A tyrosine, with its broad aromatic ring, stands out among the many small side chains at this site on a probable non-specific lipid-transfer protein from barley (Hordeum vulgare).

The target sequence: ACEPAQLAVCASAILGGTKPSGECCGNLRAQQGCLCQYVKDPNYGHYVSSPHARDTLNLCGIPVPHC

The starting design, an 82-residue minibinder: NSDEDLANFIRAQMISAFRRGYNLAEAFRSQMRALRKEGMVRAFEIKGDSDNELIAEFRTRSGQWYRLVQDKKTGEVIIRRL

Folding the sequences together gives this model.
């Protein structure tokens, strides 16, 4: 299920541009099917569409979704 | 800049917790523990937890304290620098 609370372990990567941890990548991989929901959510769209978020997905080996 | 981005991220998380019907104090603590592990938050404290509102504080990496007030009826979140 889509659980935005699990994005907190990615905060340094998404907000600060640091290298994502294994825990962050694991959580993003588990939520791969949720990414478009987050992109379209007014509360989260800014964060998950950002260059840092795209870089994080790339570094985790996760395809950036087409929404 | 980075404190503002962090505060806005925390706001989004707490609004999501409200919409999902989660216990807001527990949601705040869980988020703060993850953010502390990420090096984004140095310290945090629940200041008040009533039927009407959650009042909490967190200290960012810069050393600055912020106060979060969340209305438990509407879910609205206000964060201000102390």
């Amino acid at each position: 299920a889509c659980e935005p609370a699990q994005l907190a372990v990615c905060a340094s990567a998404i907000l600060g541009g640091t290298k994502p941890s294994g825990e962050c990548c694991g959580n993003l991989r588990a939520q791969q099917g949720c990414l478009c929901q987050y992109v379209k959510d007014p509360n989260y769209g800014h964060y998950v569409s950002s260059p840092h978020a795209r870089d994080t997905l790339n570094l985790c080996g996760i395809p950036v979704p087409h929404c | 800049n980075s404190d503002e981005d962090l505060a806005n991220f925390i706001r989004a998380q707490m609004i999501s917790a409200f919409r999902r019907g989660y216990n807001l104090a527990e949601a705040f603590r869980s988020q703060m523990r993850a953010l502390r592990k990420e090096g984004m938050v140095r310290a945090f404290e629940i200041k008040g937890d009533s039927d009407n509102e959650l009042i909490a504080e967190f200290r960012t990496r810069s050393g600055q304290w912020y106060r979060l007030v969340q209305d438990k009826k509407t879910g609205e979140v206000i964060i201000r620098r102390l």

All structures and outcomes here are computed, with nothing measured in the lab. Each trial mutates the incumbent, the best binder so far.

## Trial 1: Two tyrosines

Q: What does N8Y+F9Y do on the binder's first helix?

A: Predicted binding is much weaker. Both positions lose backbone hydrogen bonds to target Y47. Y9 gains a bond to the backbone of target A8 but gives up target L7 and L15, suggesting that a hydroxyl suits this greasy patch poorly, though N8Y may share the blame.

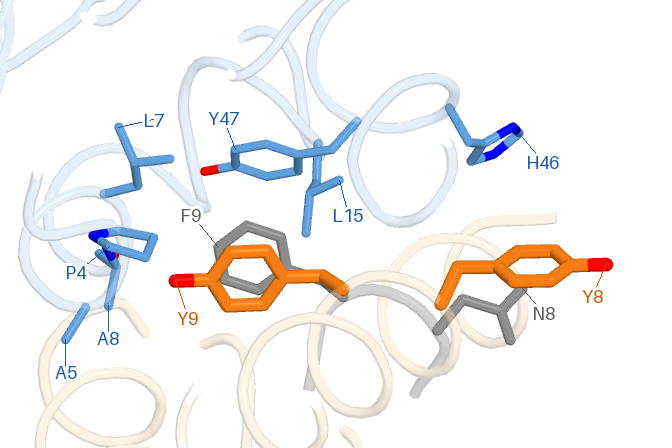
N8Y+F9Y near target A8, L15 and Y47, with old side chains gray, new ones orange and target residues blue. Throughout, dashed lines are the polar contacts of just the one model drawn; the text goes by what most predictions agree on, which may be fewer bonds.

## Trial 2: Isoleucine and methionine

Q: How does F9I+A12M fare on the same helix?

A: It greatly weakens predicted binding. F9 lies against target L7, A8, L15 and Y47, and A12 against target N43 and Y44, but the variant cannot be placed reliably. Losing the ring or crowding the alanine's space could be responsible.

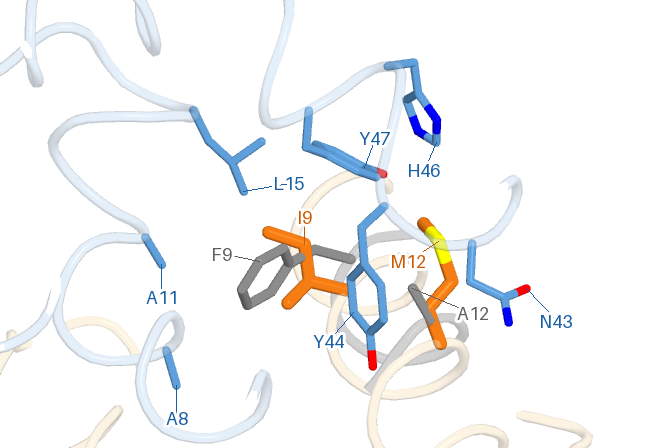
F9I+A12M with target L15, N43, Y44 and Y47.

## Trial 3: A strand position

Q: Does I55V, in the second strand, matter?

A: Predicted binding is about the same. Neither side chain makes steady contact with the target, and I55 stays.

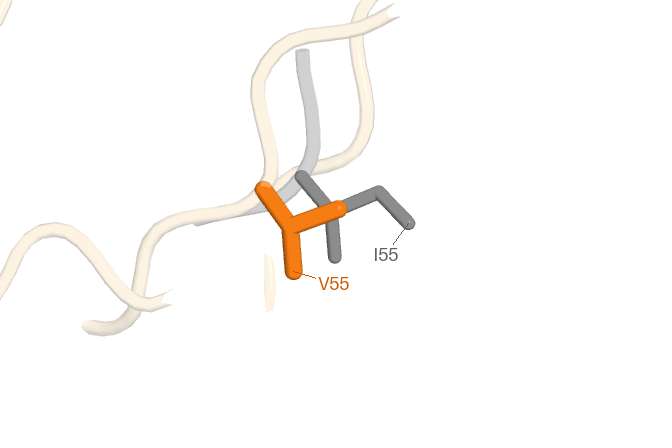
I55V, with no target residue close enough to draw.

## Trial 4: Acid to aromatic

Q: What about E38Y on the second helix?

A: The result is far weaker predicted binding. E38 touches target V9 and S12 and hydrogen-bonds to the serine's backbone. The tyrosine variant has no dependable pose, perhaps because the ring is too bulky here.

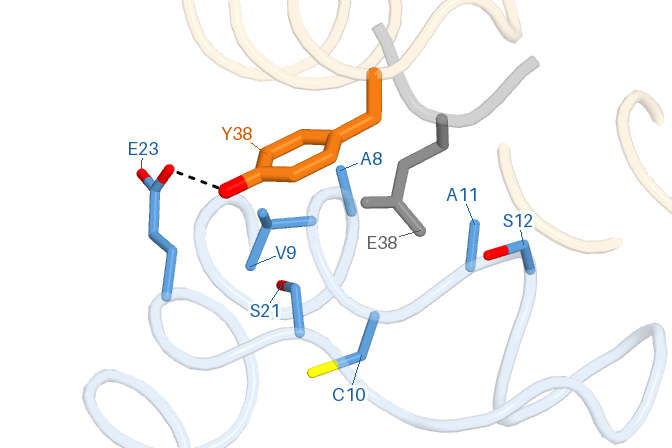
E38Y beside target V9, A11 and S12.

## Trial 5: Reversing a charge

Q: What follows from R20E on the first helix?

A: Predicted binding becomes much weaker. R20 forms a salt bridge with target E3, bonds to the backbone of target C2 and rests on target P4. The variant's placement is uncertain, but two facing glutamates would probably repel.

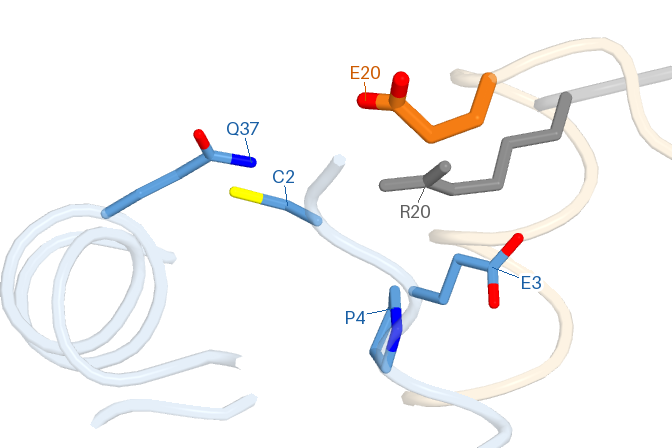
R20E with target C2, E3 and P4.

## Trial 6: Alanine to valine

Q: How does A34V do on the second helix?

A: Predicted binding is stronger, and this becomes the incumbent. Alanine touches only target A8, while valine also reaches target V9. The added hydrophobic contact seems to outweigh binder E38 losing its hydrogen bond to target S12.

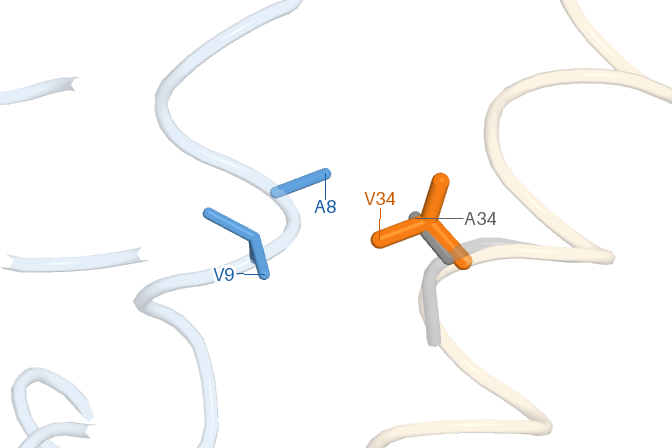
A34V next to target A8 and V9.

## Trial 7: A ring on each helix

Q: What happens with A12H+E38F?

A: Predicted binding is far weaker. The incumbent's A12 sits against target N43 and Y44, and its E38 against target V9. No trustworthy pose emerges for the variant, and either ring could be too large.

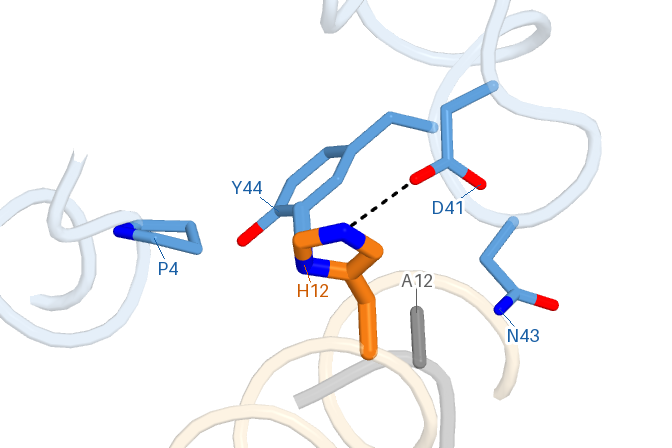
A12H near target D41, N43 and Y44.

## Trial 8: The first residue

Q: Does N1Q, at the start of the chain, change anything?

A: Predicted binding holds roughly level. The longer amide reaches target L15, where asparagine has no steady contact, but this brings no clear benefit and is not kept.

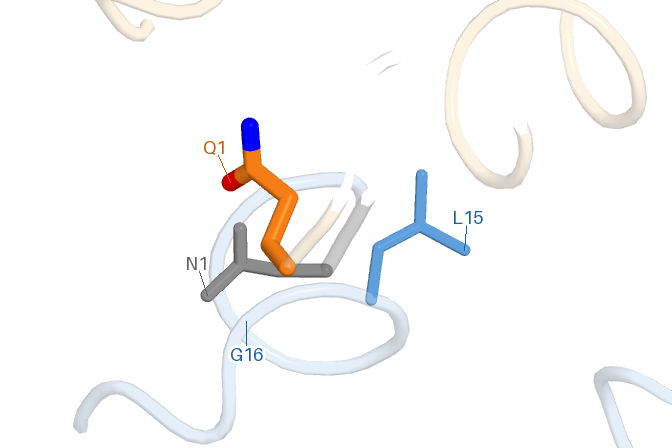
N1Q with target L15 and G16.

## Trial 9: Glutamine to serine

Q: What does Q13S do on the first helix?

A: It makes predicted binding much weaker. Q13 hydrogen-bonds to target Y44 and the backbone of target P4. Serine, apparently too short for either, touches target A5 instead. Binder R20 also loses its salt bridge.

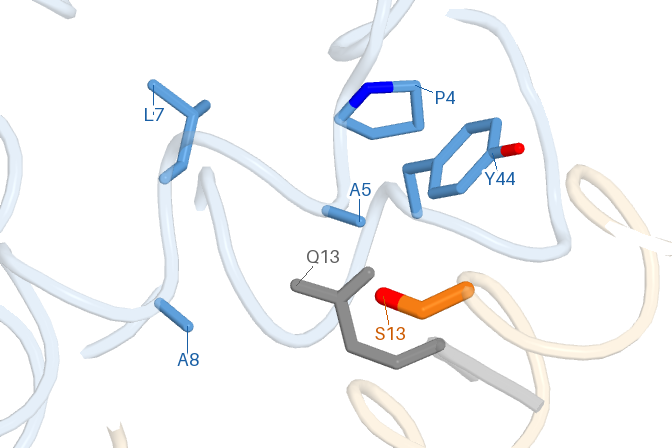
Q13S among target P4, A5 and Y44.

## Trial 10: Acid to base

Q: How does the second helix take E38R?

A: Predicted binding is far weaker. Arginine touches target V9 just as glutamate does, but binder A12 loses its backbone bond to target Y44 and binder M40 leaves target L15. The long, positive side chain may shift the whole fit.

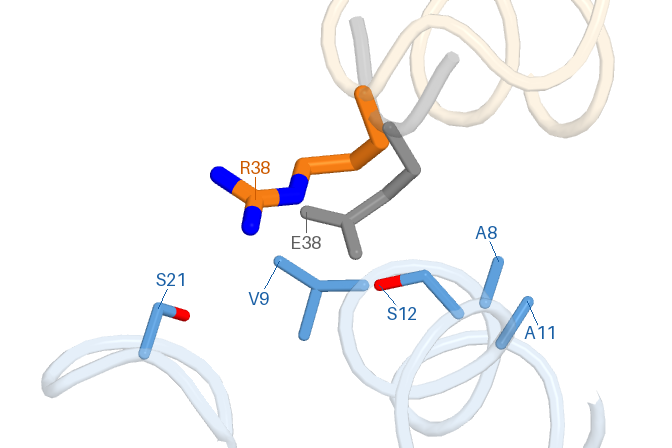
E38R beside target A8, V9 and S12.

## Trial 11: Acid to methionine

Q: And E38M at the same spot?

A: Much weaker predicted binding follows, with no reliable pose to show whether contact with target V9 survives. Methionine is flexible and close to glutamate in size, so the missing polar tip may be the problem.

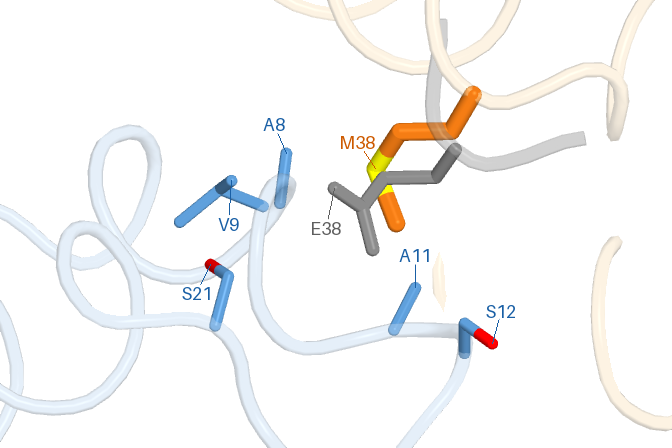
E38M with target V9, A11 and S12.

## Trial 12: Aspartate to tyrosine

Q: What does D5Y do early in the first helix?

A: Predicted binding is weaker. A backbone bond to target Y47 gives way to contacts with target H46, S50 and P51. Meanwhile binder F9 loses target L15 and binder A12 loses its bond to target Y44, so the ring may disturb the central fit.

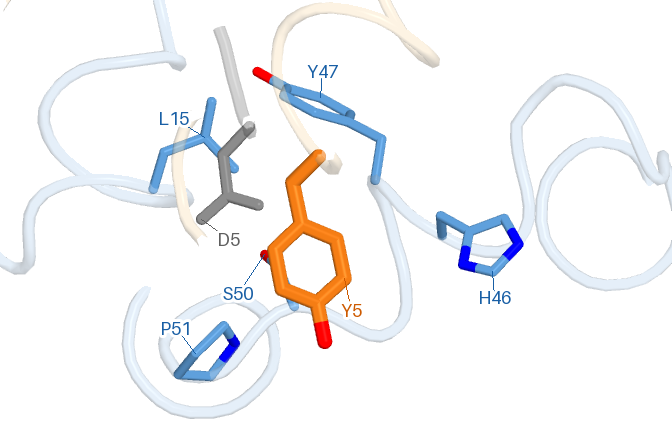
D5Y near target H46, Y47, S50 and P51.

## Trial 13: Arginine and glutamine

Q: How does Y22R+E38Q fare, in a loop and the second helix?

A: It strengthens predicted binding, and both mutations join the incumbent. R22 makes a salt bridge with target E3, replacing tyrosine's hydrogen bond and packing. Q38 bonds to the backbone of target A8, A11 and S12, plausibly because an amide can donate hydrogen bonds to carbonyls while a carboxylate cannot. Either mutation, or both, may supply the gain.

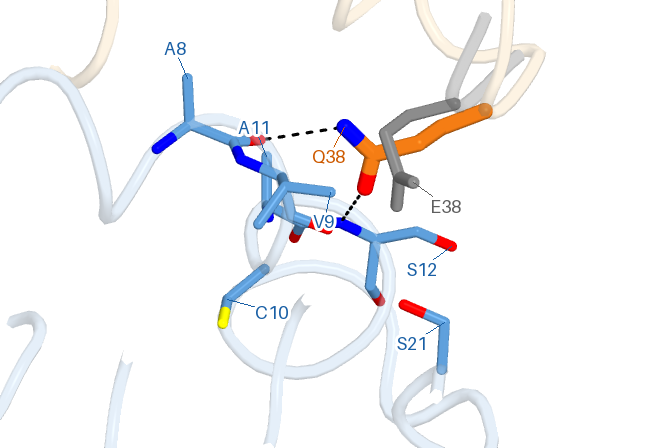
E38Q alongside target A8, V9, A11 and S12.

## Trial 14: Tyrosines in helix and loop

Q: What comes of F9Y+R22Y?

A: Predicted binding is much weaker. Y22 trades the salt bridge with target E3 for a hydrogen bond. Y9 stops packing against target L7, A8 and A11 and bonds to the A8 backbone, while binder Q38 loses its bonds to target A8 and A11. The hydroxyl may compete with Q38, though the two mutations' effects cannot be separated.

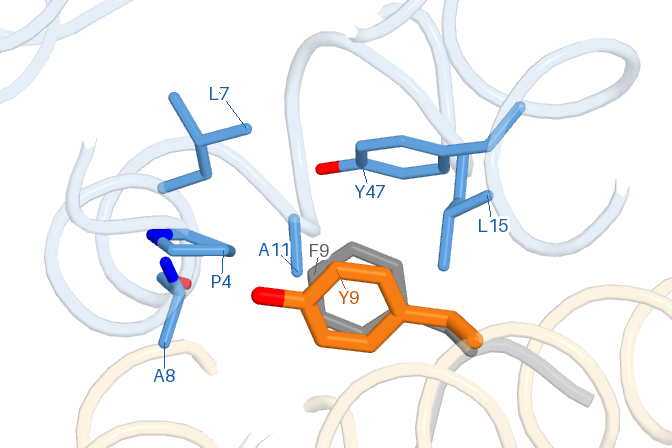
F9Y among target L7, A8, A11, L15 and Y47.

## Trial 15: Leucine and methionine

Q: What does F9L+Q38M do across the two helices?

A: Predicted binding weakens sharply, and the variant has no reliable placement. It removes both the ring that spans target A8, L15 and Y47 and the amide that holds the target's backbone. Either loss could matter.

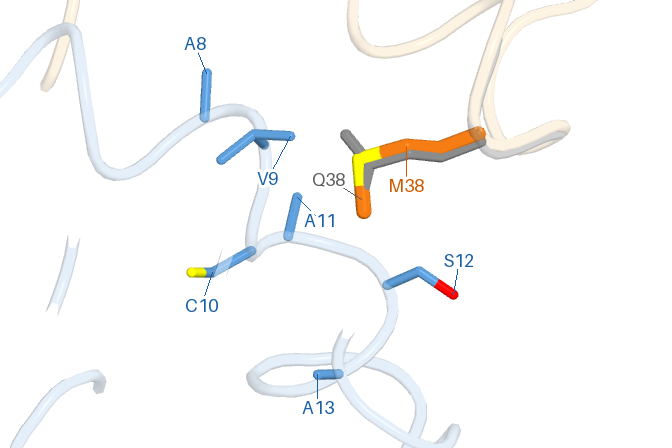
Q38M, with the variant laid onto the earlier design's pose, near target A8, A11 and S12.

## Trial 16: Neighbouring positions

Q: How does S30K+Q31L do on the second helix?

A: Predicted binding is stronger, and the pair is carried forward. Neither original residue steadily contacts the target, nor does K30. L31 only grazes target A8, and binder M40 gains target A11. These small changes do not clearly explain the result.

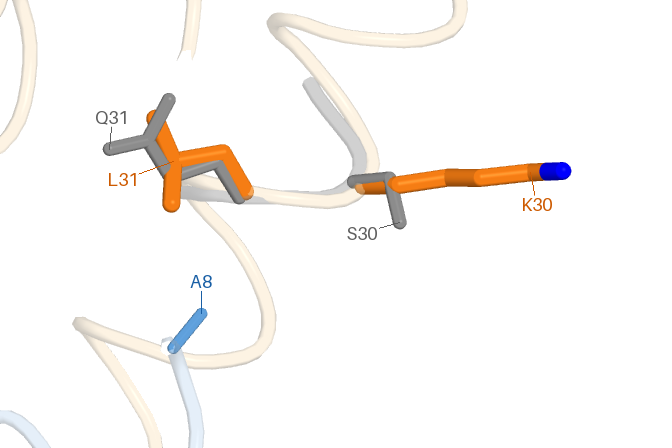
S30K+Q31L with target A8.

## Trial 17: Two charged residues

Q: What about G39K+D49E, in a loop and the first strand?

A: Predicted binding is essentially unchanged. Neither position has a steady target contact before or after, and the incumbent stands.

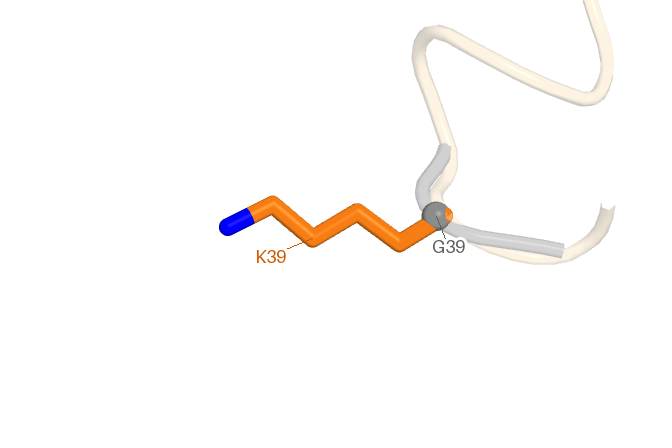
G39K, with no target residue near enough to show.

## Trial 18: Lysine and asparagine

Q: How does A12K+R19N play out on the first helix?

A: It leaves predicted binding far weaker. K12 still touches target N43 and Y44, but exchanges the backbone bond to Y44 for a bond to N43's backbone. N19 loses arginine's salt bridge with target D41. Both changes may contribute.

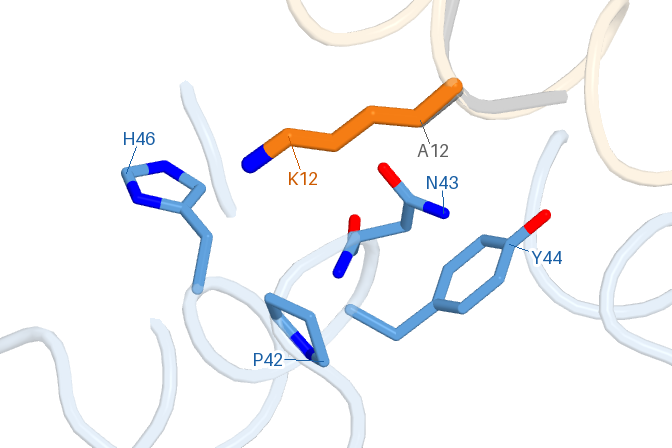
A12K beside target N43 and Y44.

## Trial 19: Tyrosine and leucine

Q: What does D5Y+S16L do on that helix?

A: Predicted binding is weaker. Y5 reaches target L15, H46, S50 and P51, where D5 only brushes target L15 and Y47. L16 keeps serine's contact with target P4 but loses target Y44. Binder F9 again lets go of target L15, as with D5Y alone, hinting that the tyrosine unsettles it.

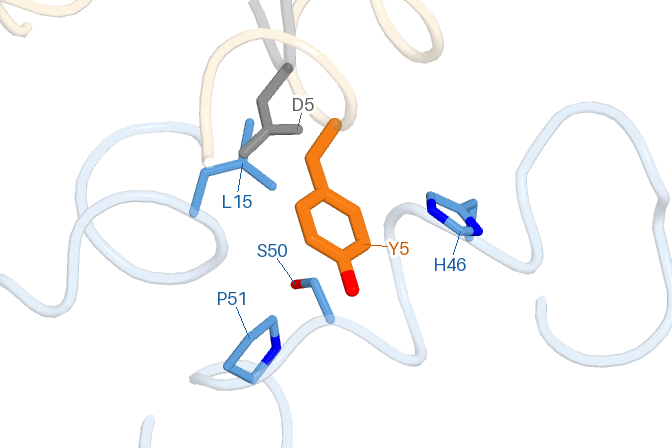
D5Y with target L15, H46, S50 and P51.

## What this target wants

The best design comes from trial 16 and carries Y22R+S30K+Q31L+A34V+E38Q. Its predicted binding is far stronger than the starting design's, and its interface is modelled with confidence.

Its sequence: NSDEDLANFIRAQMISAFRRGRNLAEAFRKLMRVLRKQGMVRAFEIKGDSDNELIAEFRTRSGQWYRLVQDKKTGEVIIRRL

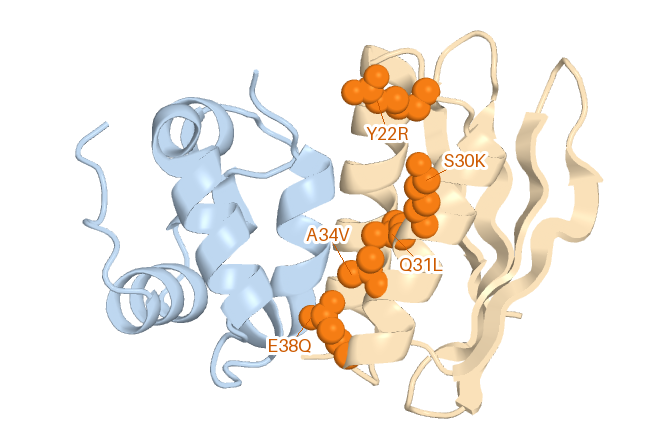
The final complex, with the target pale blue, the binder pale orange and side chains that differ from the start as orange spheres.

On the binder's first helix, the predictions favor phenylalanine at 9 against target A8, A11, L15 and Y47, a small alanine at 12 beside target N43 and Y44, and glutamine at 13 to reach the backbone of target P4. Positions 9 and 12 change only in paired mutations, so those preferences are less certain. The target's acids appear best met by positive charge, with binder R20 and R22 facing target E3 and binder R19 facing target D41.

On the second helix, the predictions favor valine at 34 over target A8 and V9, and glutamine at 38, introduced together with R22, along the target's backbone. Binder M40, in the next loop, adds hydrophobic contact with target A11 and L15.

The predictions argue against an acid at binder position 20, serine at 13, and an aromatic ring, arginine or methionine at 38. They also disfavor tyrosine at 5, whose new contacts seem to come at the expense of the binder's F9.